# Mutating a minibinder against a YD repeat-containing protein

The target was a YD repeat-containing protein from *Spirosoma endophyticum*, possibly a single domain of it.

Target sequence: MSDGSYVTYSFDGDNVSRSEEFSVNGKLVATITYQYFPDNRLKRVEETNIGGARKIETAMTFAYDNKENLMQMVDLTKYPETGTYQVEMVTRYTNYDSKKNVSDLWTLYPILPTVTLQVNNAATVTQYIEGPDGAEMLFHTSQYVYQYNAQGYPTSHTHTDPGGTLTATYSYVTAQ

Starting binder: MRRRHRRFVYIIYRDTVDDNGRRRRERTLAFERFGYLVVFIDTIIVERDGDGNRVRSRRRRRVIDLDR

Folding the sequences together gives this model.
Amino acid sequence: MSDGSYVTYSFDGDNVSRSEEFSVNGKLVATITYQYFPDNRLKRVEETNIGGARKIETAMTFAYDNKENLMQMVDLTKYPETGTYQVEMVTRYTNYDSKKNVSDLWTLYPILPTVTLQVNNAATVTQYIEGPDGAEMLFHTSQYVYQYNAQGYPTSHTHTDPGGTLTATYSYVTAQ
Amino acid sequence: MRRRHRRFVYIIYRDTVDDNGRRRRERTLAFERFGYLVVFIDTIIVERDGDGNRVRSRRRRRVIDLDR
């Protein structure tokens, strides 16, 4: 975290259009580009990583439902040997409630604190990889249970997956 | 001679608490594809600071050439 590496950002209007990651030595190790839908929601992120022996190109895509909630995220890798992006993992978000999302639980990459992927809270997150026959194979499910205050803001949630349960609590600072 | 299909898939979970009381859940998913080890590391961090508790998540991906 505080290892001396850093990221710089470039903007097109109010949106980040590009970022560059530098090592502690000031050497460029990755460039990242960002694409948005006409309504300014994040659509696609592409990274070119040159920090290792071979150039590695990766991407993420984002799809939303008609309530502006992230429905699906796809992770892709462009292998030098194939020359094309291959789907690595699909993540789906389902069973959304109508209450407010106030966490950055789903701002996974890059760290863009002003970009919101979810309006409400999904109770179920499923993840899929390509099976031997080329079809999607479900390999992971996470369940979230939220508690809310009278104003519809979360006060806690539990996250359960095969690794166990993690509980988070939410505190709200009253400005004076 | 790069394989197209995934060979082995494994998942590792790690829960830790640091000296500042931050709770962290890390899930590592790894598999081999096209002669590369593909690793996804998903981290959920529960932080305590002067503004209250925050929950953050992050996904990192590493792609490592196995035939080097």

All structures and binding effects here were predicted rather than measured, and they may be mistaken.

## 1. R6D and D51N

The predicted effect of R6D with D51N was neutral, so the starting design remained the parent. Binder loop residue R6 had formed a salt bridge with target E88, hydrogen-bonded to the backbone of E88 and E130, and rested against I129. Aspartate made no lasting contact, suggesting that these interactions were dispensable. Binder position 51 only grazed the target with either side chain.

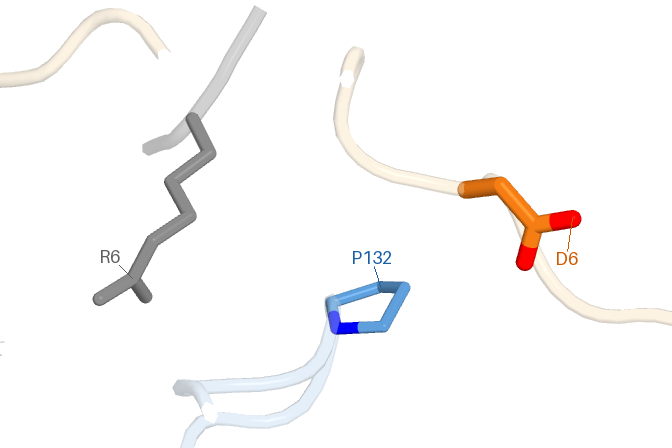
R6D near target P132, with the old binder overlaid on the new pose, the old side chain gray, the new one orange and target residues blue. Only one of the repeated predictions is pictured each time, with dashes for its possible hydrogen bonds; the text follows the consensus of the predictions, so the two can differ.

## 2. F40L and R68Y

The mutant carrying F40L and R68Y was predicted to bind far more weakly and was set aside. It could not be placed reliably on the target. In the parent, F40 on the binder's third strand lay against target D75, E88 and M89, while terminal R68 merely brushed A53. Losing the broad aromatic ring was the likelier cause, although the mutations were not separated.

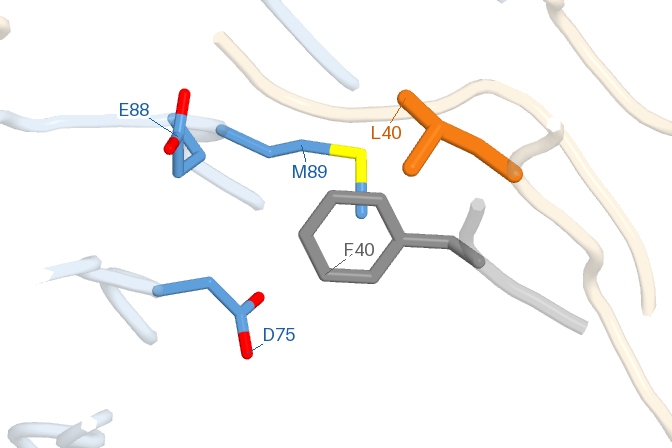
F40L overlaid on the parent's pose, beside target D75, E88 and M89.

## 3. S57G

S57G was expected to hurt binding and was not kept. The serine, on the binder's fourth strand, had hydrogen-bonded to the backbone of target L105, and the mutant's position on the target was uncertain. Glycine lacks a hydroxyl and makes a strand more flexible, either of which could have loosened this attachment.

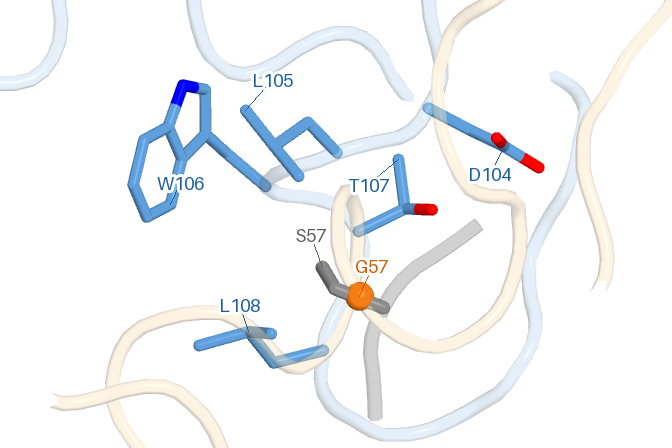
S57G overlaid on the parent's pose, beside target residues D104 to L108.

## 4. R33Y and V55Y

For R33Y with V55Y, the predicted effect was strongly negative, and the parent was retained. No dependable binding mode emerged. R33, on the binder's second strand, had formed salt bridges with target E88 and E130 and a hydrogen bond to the V87 backbone. Binder V55, on the fourth strand, had nestled against target H157 and Y170. Tyrosine removed the charge at one site and may have crowded the other.

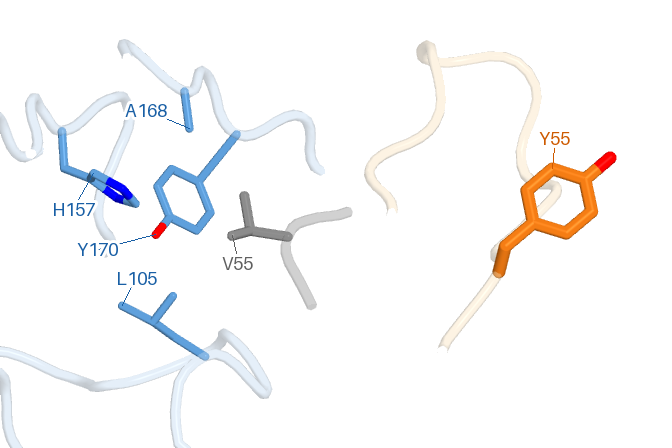
V55Y overlaid on the parent's pose, among target L105, H157, A168 and Y170.

## 5. R61N

R61N was predicted to weaken binding greatly and was dropped. From the binder's fourth strand, R61 had lain along target T58, formed a salt bridge with D75, and hydrogen-bonded to T77 and the backbone of A59 and L76. Asparagine, being short and neutral, probably could not span this network, and the mutant had no well-defined placement.

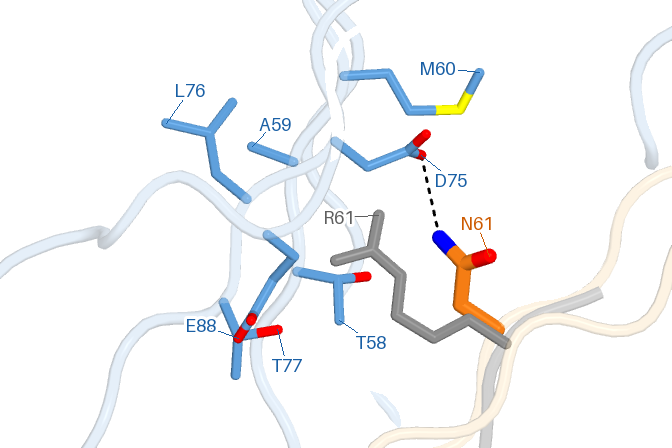
R61N with target T58, A59, D75, L76 and T77.

## 6. F40R and R58L

Together, F40R and R58L were expected to hurt badly, and neither was carried forward. Again the complex could not be modelled with confidence. Binder R58 had only skimmed target L108, so suspicion fell on the loss of F40. Arginine might seem suited to target D75 and E88, but the patch also includes M89 and may prefer a flat, nonpolar ring. The accompanying mutation left this unproven.

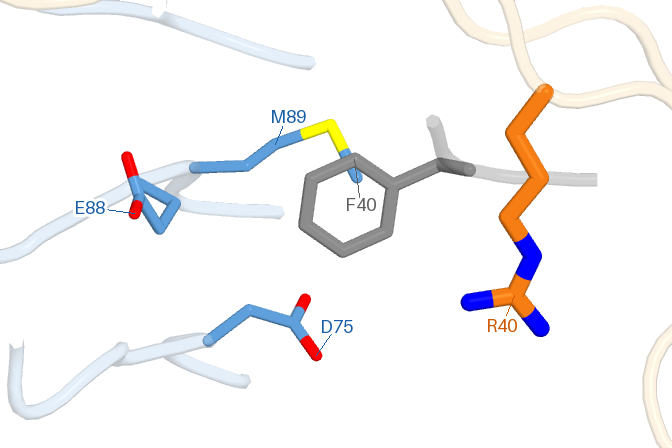
F40R overlaid on the parent's pose, beside target D75, E88 and M89.

## 7. I44K

The I44K mutant was predicted to bind more tightly and became the parent. On the binder's third strand, isoleucine had contacted only target L166. Lysine kept that contact and added hydrogen bonds to target H157 and H159. Its hydrocarbon stem and polar tip apparently suited a site where leucine adjoins histidines, outweighing a lost hydrogen bond between binder R25 and the target T165 backbone.

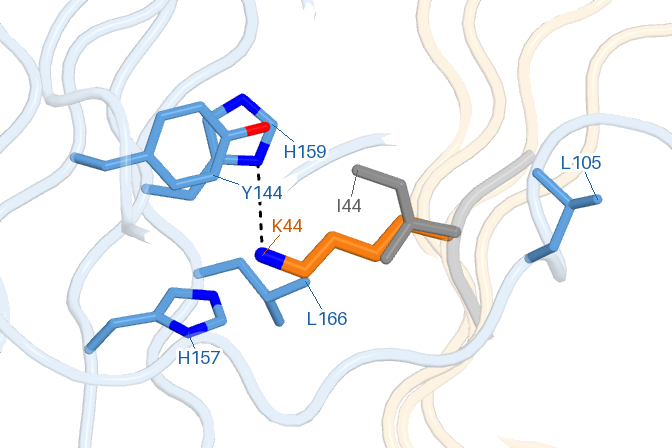
I44K with target L105, Y144, H157, H159 and L166.

## 8. R61T

R61T had a strongly negative predicted effect, so the I44K parent stayed. Binder R61 had still been holding target D75 by a salt bridge and A59, L76 and T77 by hydrogen bonds. Threonine, like asparagine, left the binding mode unresolved. A short polar side chain seemed unable to stand in for arginine's reach and charge.

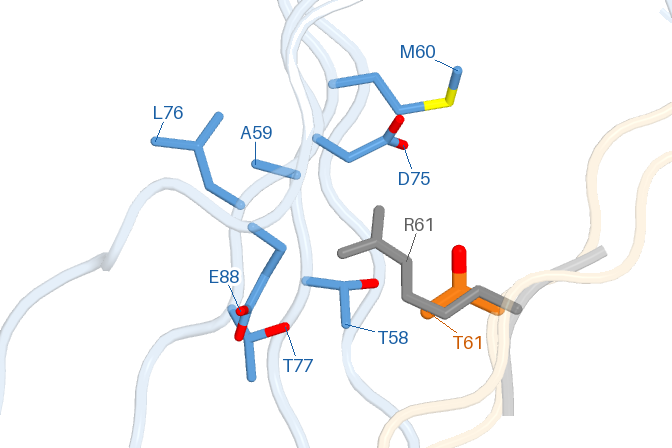
R61T with target T58, A59, D75, L76 and T77.

## 9. V38I and N53D

V38I with N53D was expected to help, and both entered the parent. On the binder's third strand, valine had scarcely reached target Y79, whereas the longer isoleucine settled against it. On the fourth strand, D53 kept asparagine's hydrogen bond to target T169 and added contact with A168 and bonds to the T169 backbone, including one between main chains.

Elsewhere, binder F8 met target I129, and binder R2 lost both its salt bridge to target E81 and its proximity to the like-charged R54. Closer packing or firmer strand pairing could explain the gain, but neither mutation was tried alone.

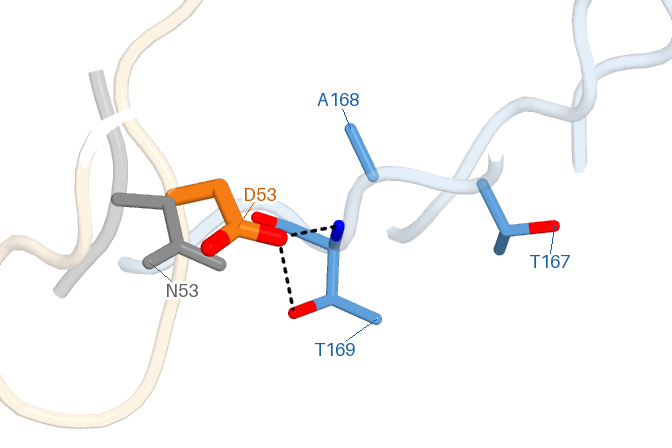
N53D beside target T167, A168 and T169.

## 10. R6P and R56T

Predicted binding was essentially unchanged by R6P with R56T, and the mutant was not adopted. Binder P6 still lay against target I129 and E130 but lacked arginine's salt bridge to E88 and its hydrogen bonds to the target backbone. Binder R56 had leaned on target T107, which threonine hardly reached. New contacts, including binder H5 against target P132, may have compensated.

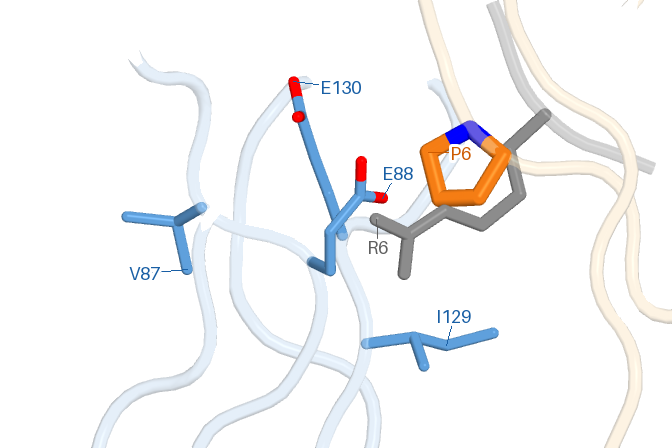
R6P with target V87, E88, I129 and E130.

## 11. Y36Q and G52A

Weaker binding was predicted for Y36Q with G52A, leaving the parent in place. Glutamine, on the binder's third strand, preserved tyrosine's hydrogen bond to target R54 and its contact with Y79, while binder A52 gained contact with target Y170 and S171. These local contacts did not explain the decline. Losses elsewhere may have contributed, as binder I38 left target Y79 and binder R6 lost its salt bridge to target E88.

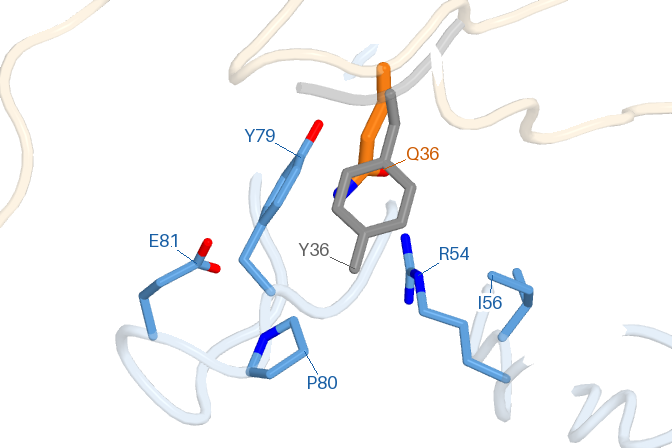
Y36Q among target R54, I56, Y79, P80 and E81.

## 12. R6P and D67R

The predicted effect of R6P with D67R was positive, and this mutant became the parent. Binder P6 again gave up arginine's polar bonds while staying against target I129 and E130. Nearby, binder H5 met target G131 and P132, and binder V9 replaced F8 against target I129.

In the binder's tail, D67 had no stable partner, but R67 formed a salt bridge with target E81 despite approaching the positive R54. Since R6P with R56T had been neutral, this bridge was a plausible source of the gain, though D67R was never isolated.

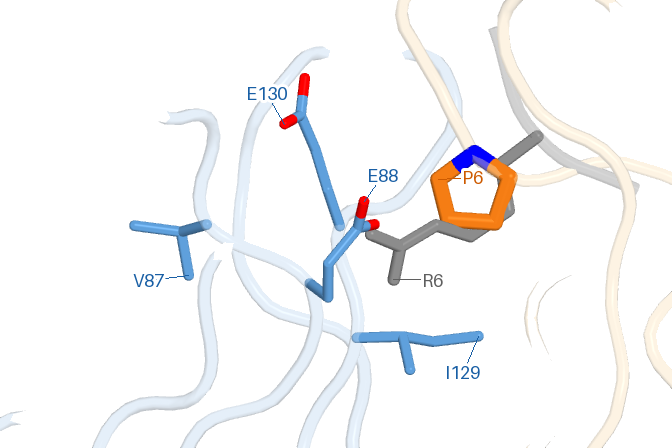
R6P beside target V87, E88, I129 and E130.

## 13. R23I and R25E

R23I and R25E, both on the binder's second strand, made little predicted difference and were not kept. Position 23 traded a hydrogen bond to the target T167 backbone for nonpolar contact with L166 and A168. Binder E25 lost arginine's salt bridge to target D161 but hydrogen-bonded to H157 and H159. Binder R27 took over D161, abandoning target Q127 and H140. Gains and losses apparently balanced.

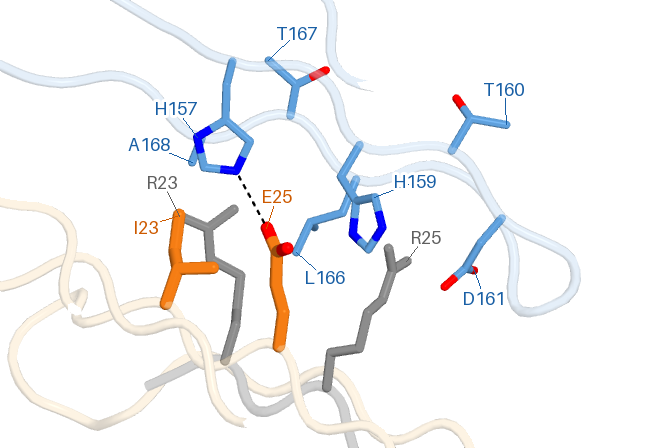
R25E and R23I with target H157, H159, D161, L166, T167 and A168.

## 14. R33S

R33S was predicted to bind more weakly than the parent and was discarded. Binder S33 hydrogen-bonded to target Y79 and E88, but lost arginine's salt bridges to E88 and E130 and its bond to the V87 backbone. Binder P6 also left target I129 and E130, while binder R3 picked up a salt bridge to E130. As with the earlier mutant containing R33Y, the result suggested that this acidic site preferred a long, positive side chain.

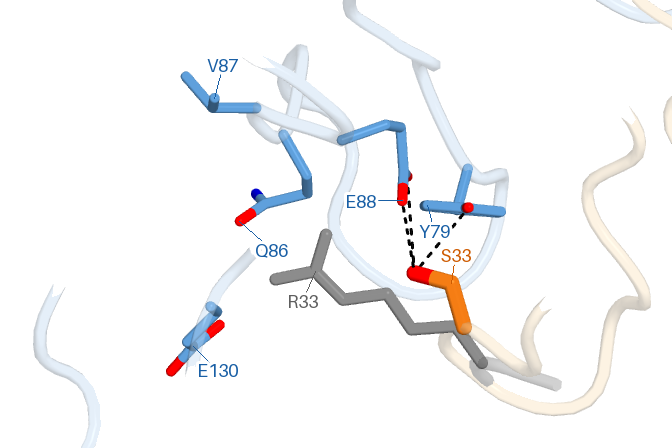
R33S with target Y79, Q86, V87, E88 and E130.

## 15. R4S and I11V

R4S with I11V was expected neither to help nor to hurt, so the parent stood. Binder loop residue R4 had only glanced off target E130, and serine found no regular partner. On the binder's first strand, V11 maintained isoleucine's contact with target F139, suggesting that the smaller hydrophobic side chain sufficed.

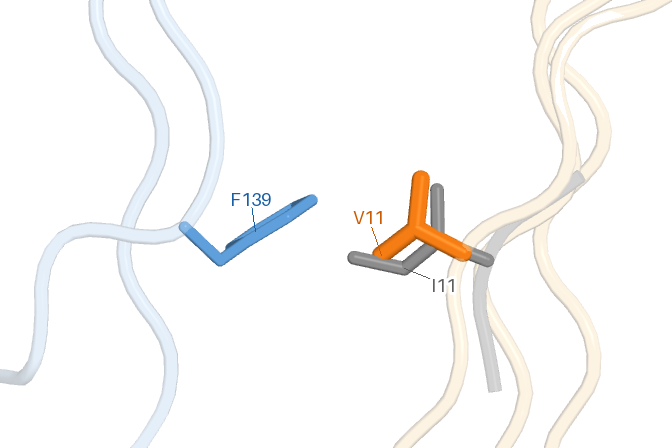
I11V beside target F139.

## The resulting design

The best design was the mutant from trial 12, carrying R6P, V38I, I44K, N53D and D67R. It had a confidently modelled interface and was predicted to bind far more tightly than the starting binder.

Final binder: MRRRHPRFVYIIYRDTVDDNGRRRRERTLAFERFGYLIVFIDTKIVERDGDGDRVRSRRRRRVIDLRR

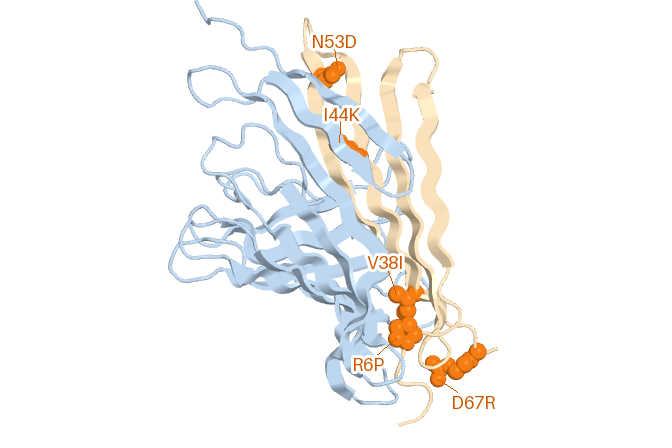
The whole final complex, with the target pale blue, the binder pale orange and side chains that differ from the start as orange spheres.

## What the predictions favored

Single mutations gave the clearest guidance. The predictions favored arginine at binder position 61, reaching target D75 and the nearby backbone, and at binder position 33, between target E88 and E130. They preferred lysine to isoleucine at binder position 44, facing target H157 and H159, and serine to glycine at binder position 57, beside the target L105 backbone.

Paired mutations offered more tentative support for keeping binder F40 over target M89, and for placing binder I38 against target Y79, binder D53 along target T169 and binder R67 near target E81. Binder positions 4, 6, 11, 23, 25, 51 and 56 appeared tolerant of the replacements tried.

The changes to avoid were short, neutral side chains at binder positions 33 and 61, glycine at 57 and, probably, loss of the ring at 40. Overall, the predictions favored long basic side chains reaching the target's acidic and polar groups, supported by close packing and hydrogen bonds to its backbone.